Designing a helical minibinder against the ribonuclease VapC

The binder covers a surface of the bacterial ribonuclease VapC where the N-terminal segment, short stretches of strand and the loops beside two helix ends come together. Prolines, leucines and valines lie there among polar and positively charged side chains.

Target sequence: MKPILIDTNAYAAFKRGDSEAVFIVQRAPLVAVNSVILGELLGGFALGLREEANRRELVSFLNSPRVVVLPLDRHTADNYAVVYSTLKKAGRPIPTNDMWIAASAIQHRLAIYSFDRHFRSVPGLQTGESVVELEFG

Starting binder, 80 residues: SKEIEKKLKDFLGKLKVIVRFALDGYDKHAQIAFNAAKNVFDQLRALGVSAEEIEKSARERIKKYKDFDEYIDVLKKIMQ

Here is the predicted structure of the unmutated complex.
């Protein structure tokens, strides 16, 4: 299993006990989230009915040995500019948050575990929603 | 406290991740895990746990591990 970055929808699948999501998160040698993904999670929790419980669960997840938080920095910004310009020139824009998530994955040589098909538009980025796609895609 | 105990376990686990990637030749990912372990170390220090206490806690657990010398090398680098 390759080192992965997970986004908000992959985290949600893991938390609701989706068997493949659980297998992927438990078997990956490193599981990363960046500041954008954390912001999306915390923002969603703040709008929901279980904010305190969801925050405690997230803290527990982030304290797991194989889980790391990736800050955005100038190297992330360099990768963002490449993603942005490449997609704009190709006429295939994706949401700004997805570009920052892709930039982190490229910077740190991570595959993206996500159900969001926007990441498939980014050249050179390995992404998938299943074990098969993350191992062989 | 329970927070400190959880962070000490997290710190030890991150040492395992660093050593595993380093021994397998994945230096980029080993560095990511190293930076994360350094952050946990700093958080423990901010909670009042001394560097010596953190080292002693880790050494007690790693003394029975395969690759003990690699663990000690990483631990010393974090503490620099």
């Amino acid at each position: 299993m390759k080192p992965i970055l997970i986004d908000t929808n992959a985290y949600a699948a893991f938390k609701r006990g989706d068997s493949e999501a659980v297998f992927i998160v438990q078997r990956a040698p490193l599981v990363a989230v960046n500041s954008v993904i954390l912001g999306e999670l915390l923002g969603g929790f703040a709008l929901g009915l279980r904010e305190e419980a969801n925050r405690r669960e997230l803290v527990s997840f982030l304290n797991s040995p194989r889980v790391v938080v990736l800050p955005l920095d100038r190297h992330t910004a360099d990768n963002y500019a490449v993603v942005y310009s490449t997609l704009k020139k190709a006429g295939r824009p994706i949401p700004t948050n997805d570009m920052w998530i892709a930039a982190s994955a490229i910077q740190h040589r991570l595959a993206i575990y996500s159900f969001d098909r926007h990441f498939r538009s980014v050249p050179g980025l390995q992404t998938g929603e299943s074990v098969v796609e993350l191992e062989f895609g | 406290s329970k927070e400190i105990e959880k962070k000490l376990k997290d710190f030890l686990g991150k040492l395992k991740v660093i050593v595993r990637f380093a021994l397998d030749g994945y230096d980029k990912h080993a560095q990511i895990a190293f930076n994360a372990a350094k952050n946990v170390f700093d958080q423990l220090r901010a909670l009042g746990v001394s560097a010596e206490e953190i080292e002693k806690s880790a050494r007690e657990r790693i003394k029975k591990y395969k690759d003990f010398d690699e663990y000690i090398d990483v631990l010393k680098k974090i503490m620099q």

Every structure described here was predicted, and each outcome was calculated from those models, with nothing measured in the lab. Each candidate was made from the best design at that point, called the parent, and compared with it.

Candidate 1. The first replacement was His29 to Leu, in the binder's second helix. The starting design had no reliable placement on VapC, so the histidine had no assignable partners. The candidate came out behind in the prediction. Its own placement was also uncertain, leaving no contacts to explain the result.

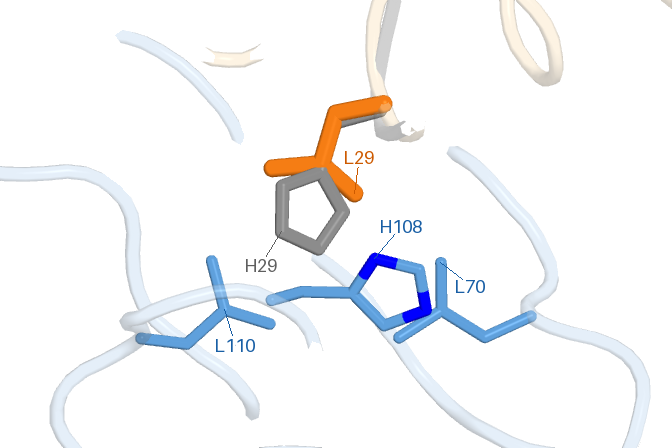
His29 to Leu, with the parent overlaid on the candidate's pose, the old side chain gray, the new one orange and target Leu70, His108 and Leu110 blue. Only one of the repeated predictions is pictured each time, with dashes for its possible hydrogen bonds; the text counts only contacts that most of the models share.

Candidate 2. Lys28 to Tyr was combined with His29 to Leu, making the start of the binder's second helix more hydrophobic. Neither old residue had known contacts. The calculation disfavored the pair. The binder still could not be placed with confidence, and the tyrosine's own effect remained unclear.

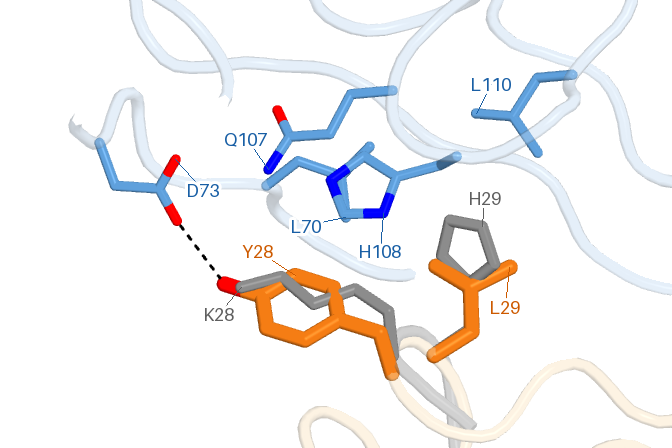
Lys28 to Tyr and His29 to Leu, with the parent overlaid on the candidate's pose, near target Leu70, Asp73, Gln107, His108 and Leu110.

Candidate 3. Ala36 to Ser added a hydroxyl farther along the binder's second helix, where contacts were likewise unknown. The predicted effect was negative, and no dependable binding mode emerged. Serine favors helices less than alanine does, which may have contributed.

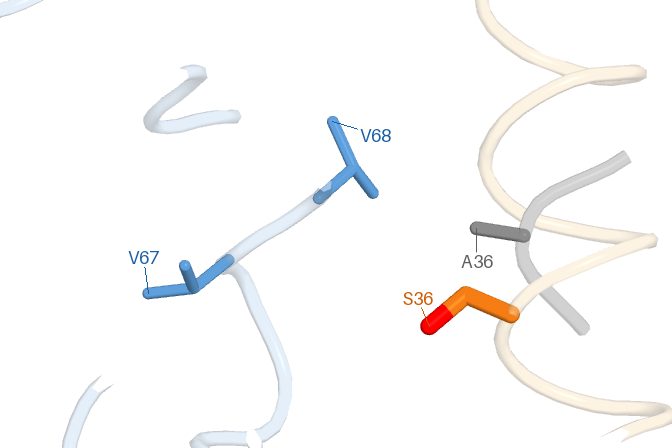
Ala36 to Ser, with target Val67 and Val68.

Candidate 4. In the binder's first helix, Asp10 to Tyr exchanged a short acid with no assignable partners for a large aromatic ring. This was predicted to be deleterious. The placement stayed unresolved, so simply removing the charge was apparently not enough.

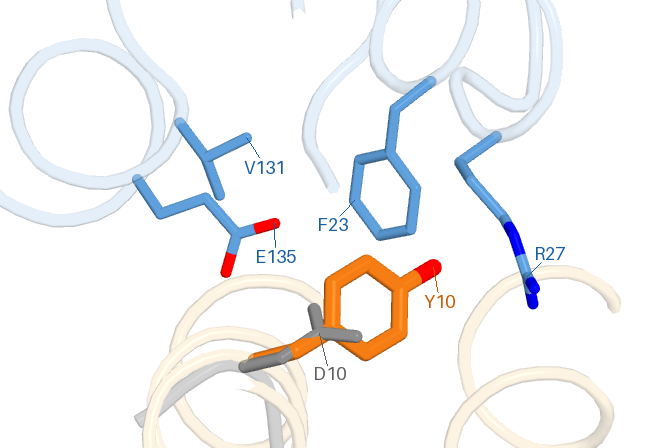
Asp10 to Tyr, with the parent overlaid on the candidate's pose, near target Phe23, Arg27, Val131 and Glu135.

Candidate 5. Gly13 to Phe and His29 to Met put a hydrophobic side chain on each of the binder's first two helices, at positions without established contacts. The candidate was expected to be a weaker binder. Its model was too uncertain to suggest why, and the two effects could not be separated.

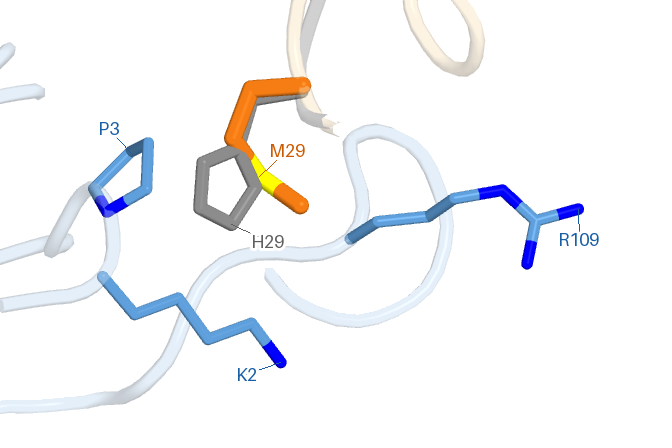
His29 to Met, with the parent overlaid on the candidate's pose, near target Lys2, Pro3 and Arg109.

Candidate 6. Lys7 to His replaced a flexible, charged residue early in the binder's first helix, again with no known partners. It came out behind in the prediction. Without a trustworthy complex, there was no interface explanation to offer.

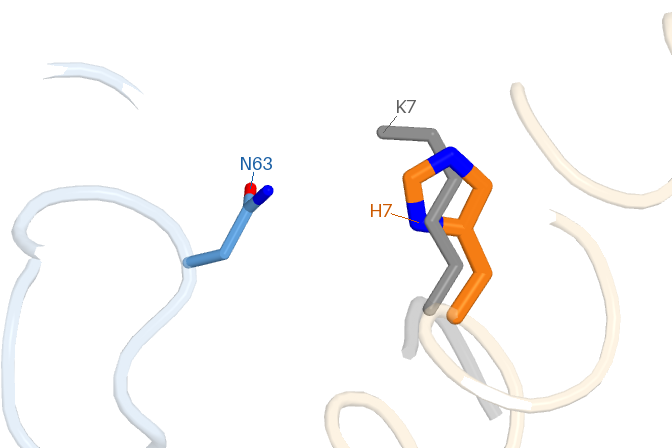
Lys7 to His, with target Asn63.

Candidate 7. His29 to Thr swapped the binder's imidazole ring, its contacts still undefined, for a small, branched, polar side chain. The calculation disfavored it, and the binding mode remained unsettled. No contacts accounted for the loss, and the starting design stayed the parent.

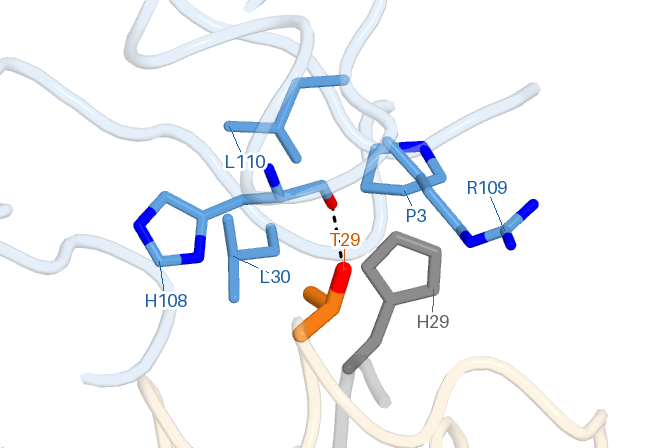
His29 to Thr, with target Pro3, Leu30, His108, Arg109 and Leu110.

Candidate 8. Asp10 to Leu replaced the same first-helix acid as in candidate 4, this time with an aliphatic side chain of similar shape. The predicted effect was strongly positive, and this became the parent. The binder now had a defined position, with Leu10 against target Asn63, Ser64 and Pro65. Leucine probably suited this turn because it can cover a proline without burying a charge, is less bulky than tyrosine and supports a helix well.

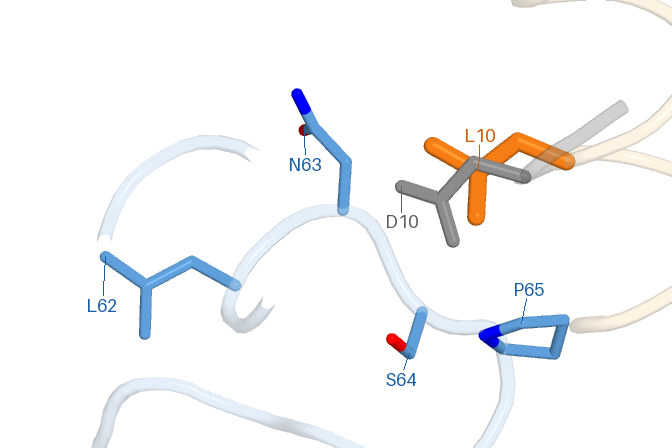
Asp10 to Leu, with target Leu62, Asn63, Ser64 and Pro65.

Candidate 9. Val17 to Trp enlarged a first-helix residue that rested against target Pro65 and Arg66. The candidate came out far behind in the prediction and could no longer be placed reliably. The indole was probably too large for the space between the helix and that target loop.

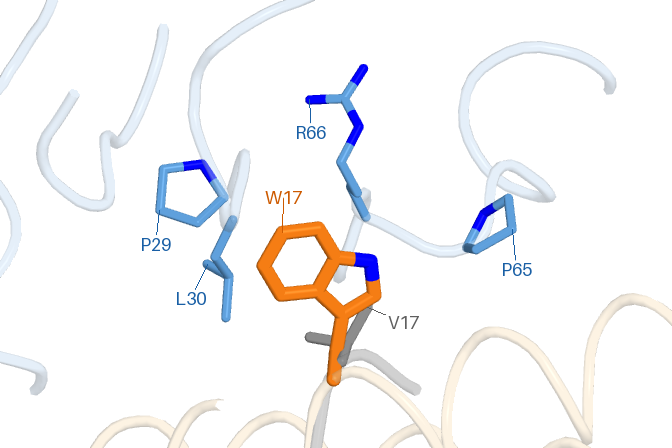
Val17 to Trp, with target Pro29, Leu30, Pro65 and Arg66.

Candidate 10. Lys28 to Ser shortened a binder side chain that hydrogen-bonded to the backbone of target Gln107 and lay against His108. The replacement was predicted to be beneficial and was carried forward. Serine only grazed target His108 and Arg109, while binder Ile32 traded contact with target Leu30 for Leu70. Removing a long, positive side chain near Arg109 may have let the helix settle better, outweighing the lost hydrogen bond.

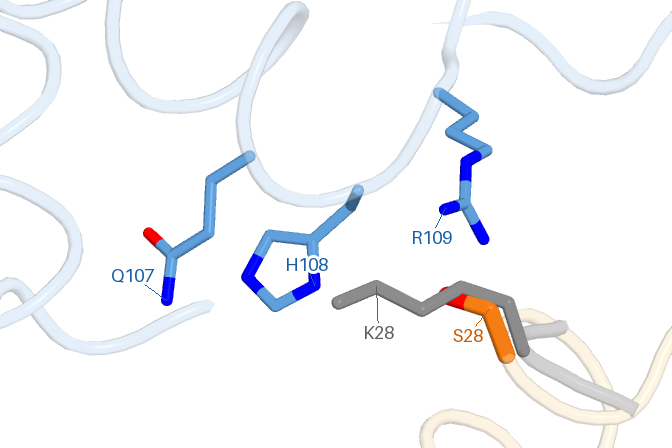
Lys28 to Ser, with target Gln107, His108 and Arg109.

Candidate 11. Leu10 to Thr put a smaller, polar residue where the binder covered target Asn63, Ser64 and Pro65. A weaker binder was expected, so leucine stayed. Threonine made a hydrogen bond to the backbone of target Asn63 but gave up the packing. That bond, formed in competition with water, was probably worth less than the nonpolar coverage.

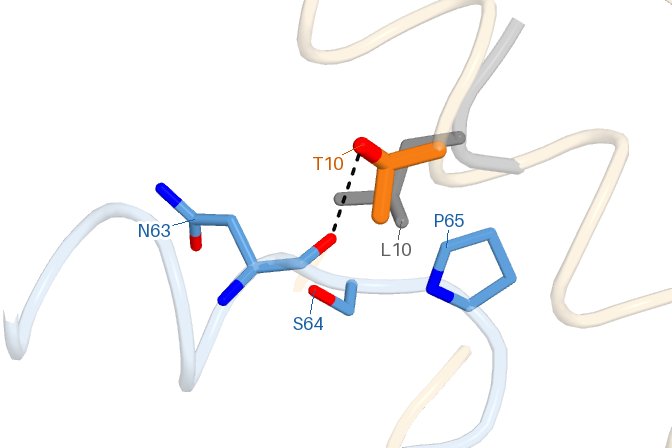
Leu10 to Thr, with target Asn63, Ser64 and Pro65.

Candidate 12. Phe21 to Met in the first helix came with Ile32 to Ala in the second. The phenylalanine had touched target Pro3, Pro29 and Leu30, and the isoleucine target Val68, Leu70 and His108. The calculation strongly disfavored the pair, and the binder's position became uncertain. Reducing two hydrophobic side chains at once may have removed too much packing, although neither could be blamed individually.

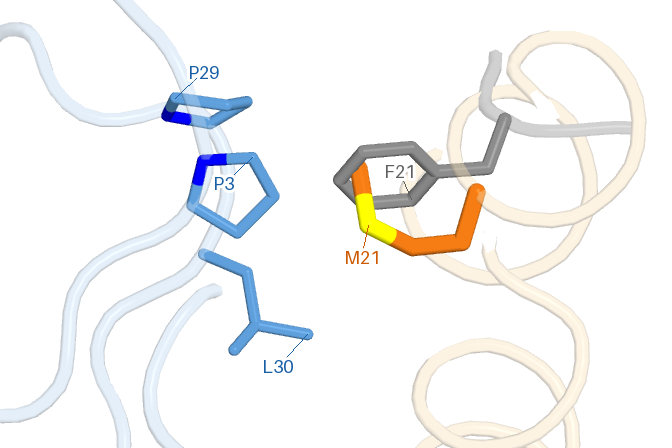
Phe21 to Met, with target Pro3, Pro29 and Leu30.

Candidate 13. Gln31 to Lys added a positive charge to the binder's second helix, at a residue with no consistent target contact. It was predicted to be neutral and was not kept. Lysine found no lasting partner either, as would be expected outside the interface.

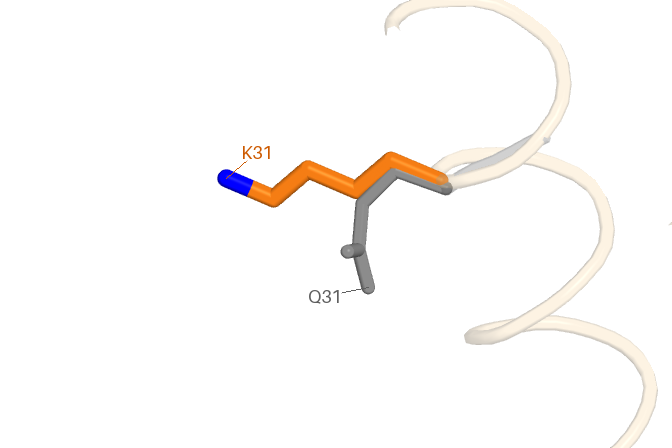
Gln31 to Lys, with no target residue near enough to draw.

Candidate 14. Val17 to Glu introduced an acid where the current parent's valine leaned on target Arg66. The predicted effect was strongly negative, and no reliable complex remained. A salt bridge might have seemed plausible, but arginine also has a nonpolar stem. If valine was covering that, a carboxylate would have paid heavily for shedding water there.

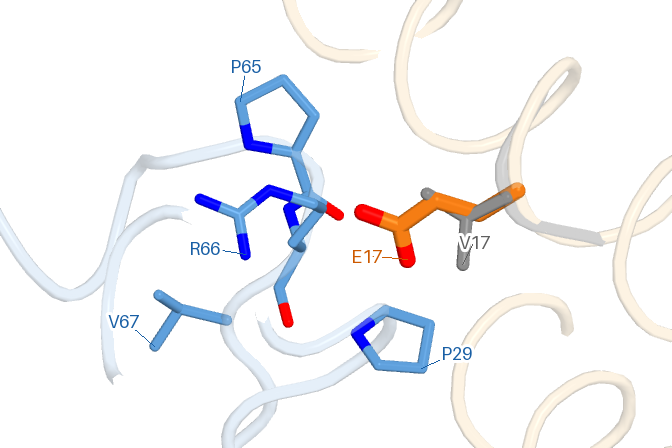
Val17 to Glu, with the candidate overlaid on the parent's pose, near target Pro29, Pro65, Arg66 and Val67.

Candidate 15. Val17 to Gln put an uncharged amide at the same contact with target Arg66. This candidate also came out far behind in the prediction and lost its defined placement, so charge alone was unlikely to explain the glutamate result. Together with tryptophan, these variants suggested a space suited to a compact, nonpolar residue.

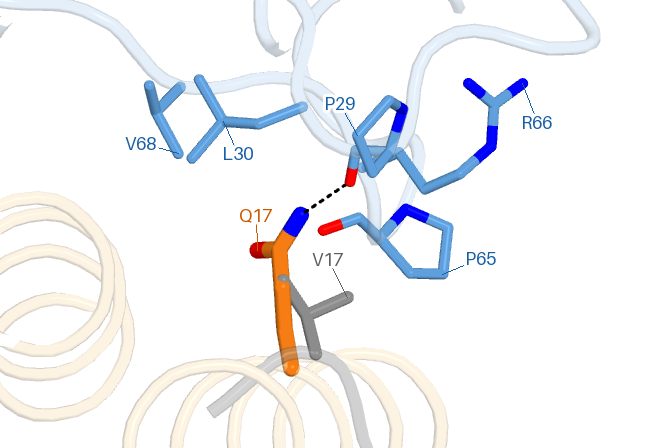
Val17 to Gln, with target Pro29, Leu30, Pro65, Arg66 and Val68.

Candidate 16. Phe21 to Ala removed the binder ring that lay across target Pro3, Pro29 and Leu30. It was predicted to be highly deleterious. Alanine kept no regular contact with the target, presumably because a methyl group could not reach this hydrophobic patch.

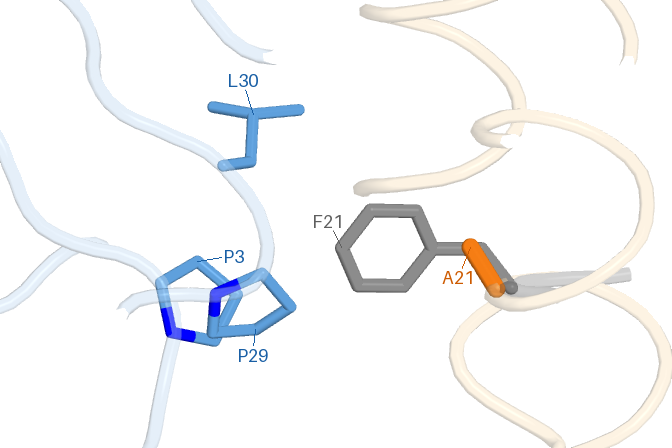
Phe21 to Ala, with target Pro3, Pro29 and Leu30.

Candidate 17. His29 to Val and Ile32 to Tyr changed successive turns of the binder's second helix. The histidine had touched target Pro3 and hydrogen-bonded to the backbone of His108 and Arg109, while the isoleucine met target Val68, Leu70 and His108. The pair was disfavored by the calculation. Valine contacted target Leu30 and His108, and tyrosine lay against target Leu70, Pro71 and His108 with a hydrogen bond to Asp73. In the binder's loop, Gly25 gained a backbone hydrogen bond to target Arg109, and Tyr26 reached target Pro3 and Arg109. However, binder Leu10 lost target Ser64, and binder Val17 lost target Arg66. The pair may have tipped the binder toward its loop at the first helix's expense.

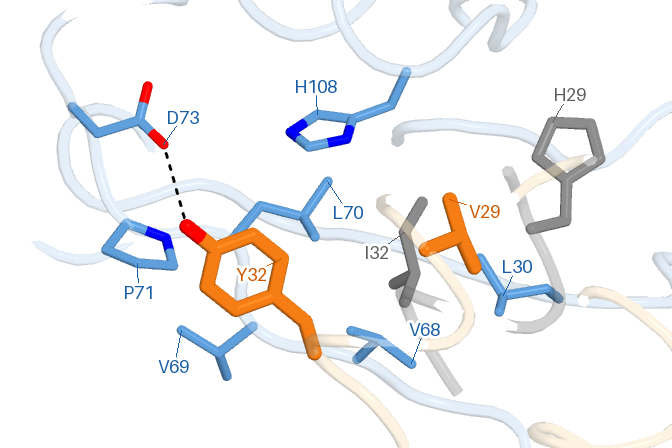
His29 to Val and Ile32 to Tyr, with target Leu30, Val68, Leu70, Pro71, Asp73 and His108.

Candidate 18. Phe21 to Met was paired with His29 to Leu. The phenylalanine had covered target Pro3, Pro29 and Leu30, and the histidine had met target Pro3 and the backbone of His108 and Arg109. The candidate was expected to be a much stronger binder, and both replacements were kept. Methionine retained all three of the ring's partners, while leucine exchanged the hydrogen bonds for packing among target Pro3, Leu30, His108 and Leu110. Binder Arg20 gained target Pro29, binder Tyr26 gained target Pro3, and the binder's Gly25 backbone hydrogen-bonded to target Arg109. Meanwhile, binder Leu10 lost target Asn63 and Ser64, and binder Ile32 lost target His108. A flexible methionine beside a leucine may have filled the shared hydrophobic patch more snugly. Neither was tested alone on this parent, and both had appeared in disfavored candidates (leucine by itself in candidate 1), so the benefit probably depended on the surrounding sequence.

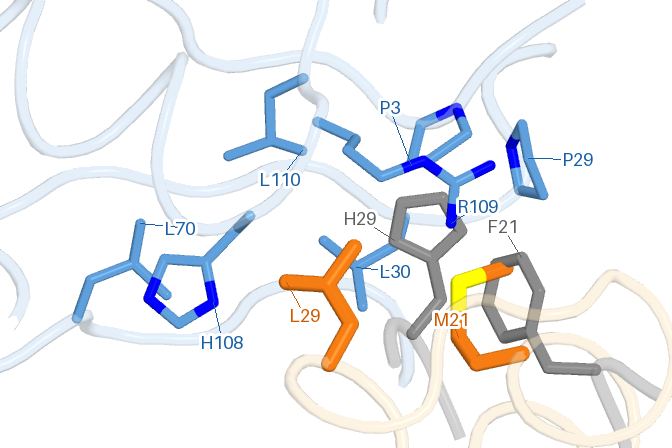
Phe21 to Met and His29 to Leu, with target Pro3, Pro29, Leu30, Leu70, His108, Arg109 and Leu110.

Candidate 19. Leu12 to Ala trimmed a first-helix residue that made no sustained contact with VapC. The predicted effect was neutral, and the parent was retained. Alanine also stayed clear of the target. Binder Leu10 regained target Asn63 and Ser64, with no evident net benefit.

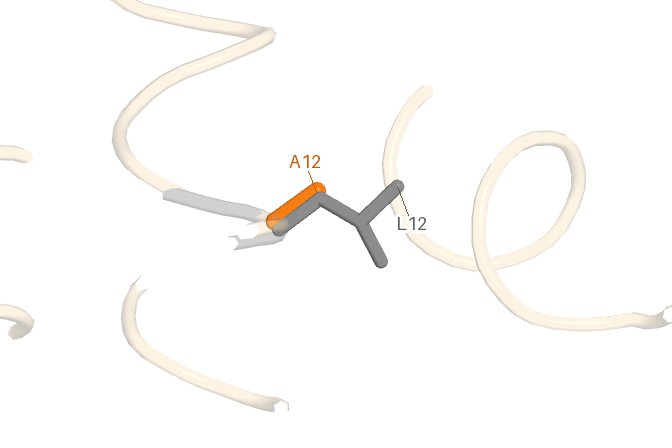
Leu12 to Ala, with no target residue near enough to draw.

The best design overall was candidate 18, carrying Asp10 to Leu, Phe21 to Met, Lys28 to Ser and His29 to Leu. It came out far ahead of the start in the prediction, and its interface was modelled with confidence.

Final sequence: SKEIEKKLKLFLGKLKVIVRMALDGYDSLAQIAFNAAKNVFDQLRALGVSAEEIEKSARERIKKYKDFDEYIDVLKKIMQ

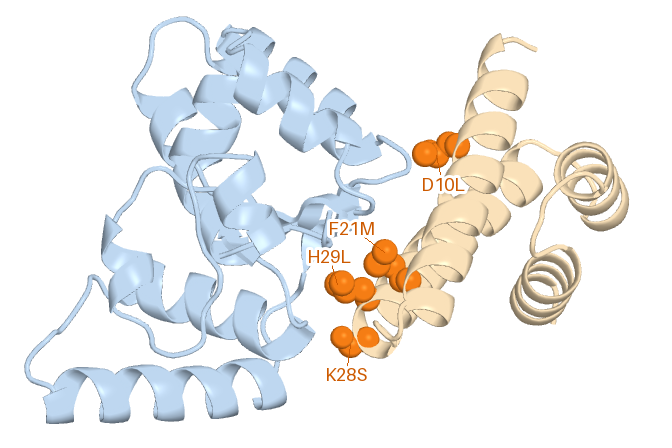
The final complex, with VapC pale blue, the binder pale orange and the side chains that differ from the start as orange spheres.

Against this target, the predictions favored a hydrophobic center built from medium to large side chains. Binder position 21 needed enough reach to cover target Pro3, Pro29 and Leu30, which phenylalanine and methionine had and alanine lacked. The best combination was Met21 with Leu29, which extended the packing to target His108 and Leu110. Beside them, binder Ile32 covered target Val68, Leu70 and Pro71. Both candidates that changed it were disfavored, though each carried a second replacement.

Along the binder's first helix, the calculation preferred leucine at position 10, against target Pro65, and compact valine at position 17, against target Arg66. Polar contacts flanked the center. Binder Lys14 hydrogen-bonded to the backbone of target Ser64, Pro65 and Val67, and the binder's Gly25 backbone to target Arg109, although neither position was varied. At binder position 28, a small serine was preferred to lysine, and in the final model it hydrogen-bonded to target His108.

The predictions argued against a bulky or polar residue at binder position 17, a very short one at 21, and aspartate, tyrosine or threonine at 10. The replacements at positions 12 and 31, off the interface, made little difference. In these models, well-fitted nonpolar packing generally appeared to count for more than an extra side-chain hydrogen bond.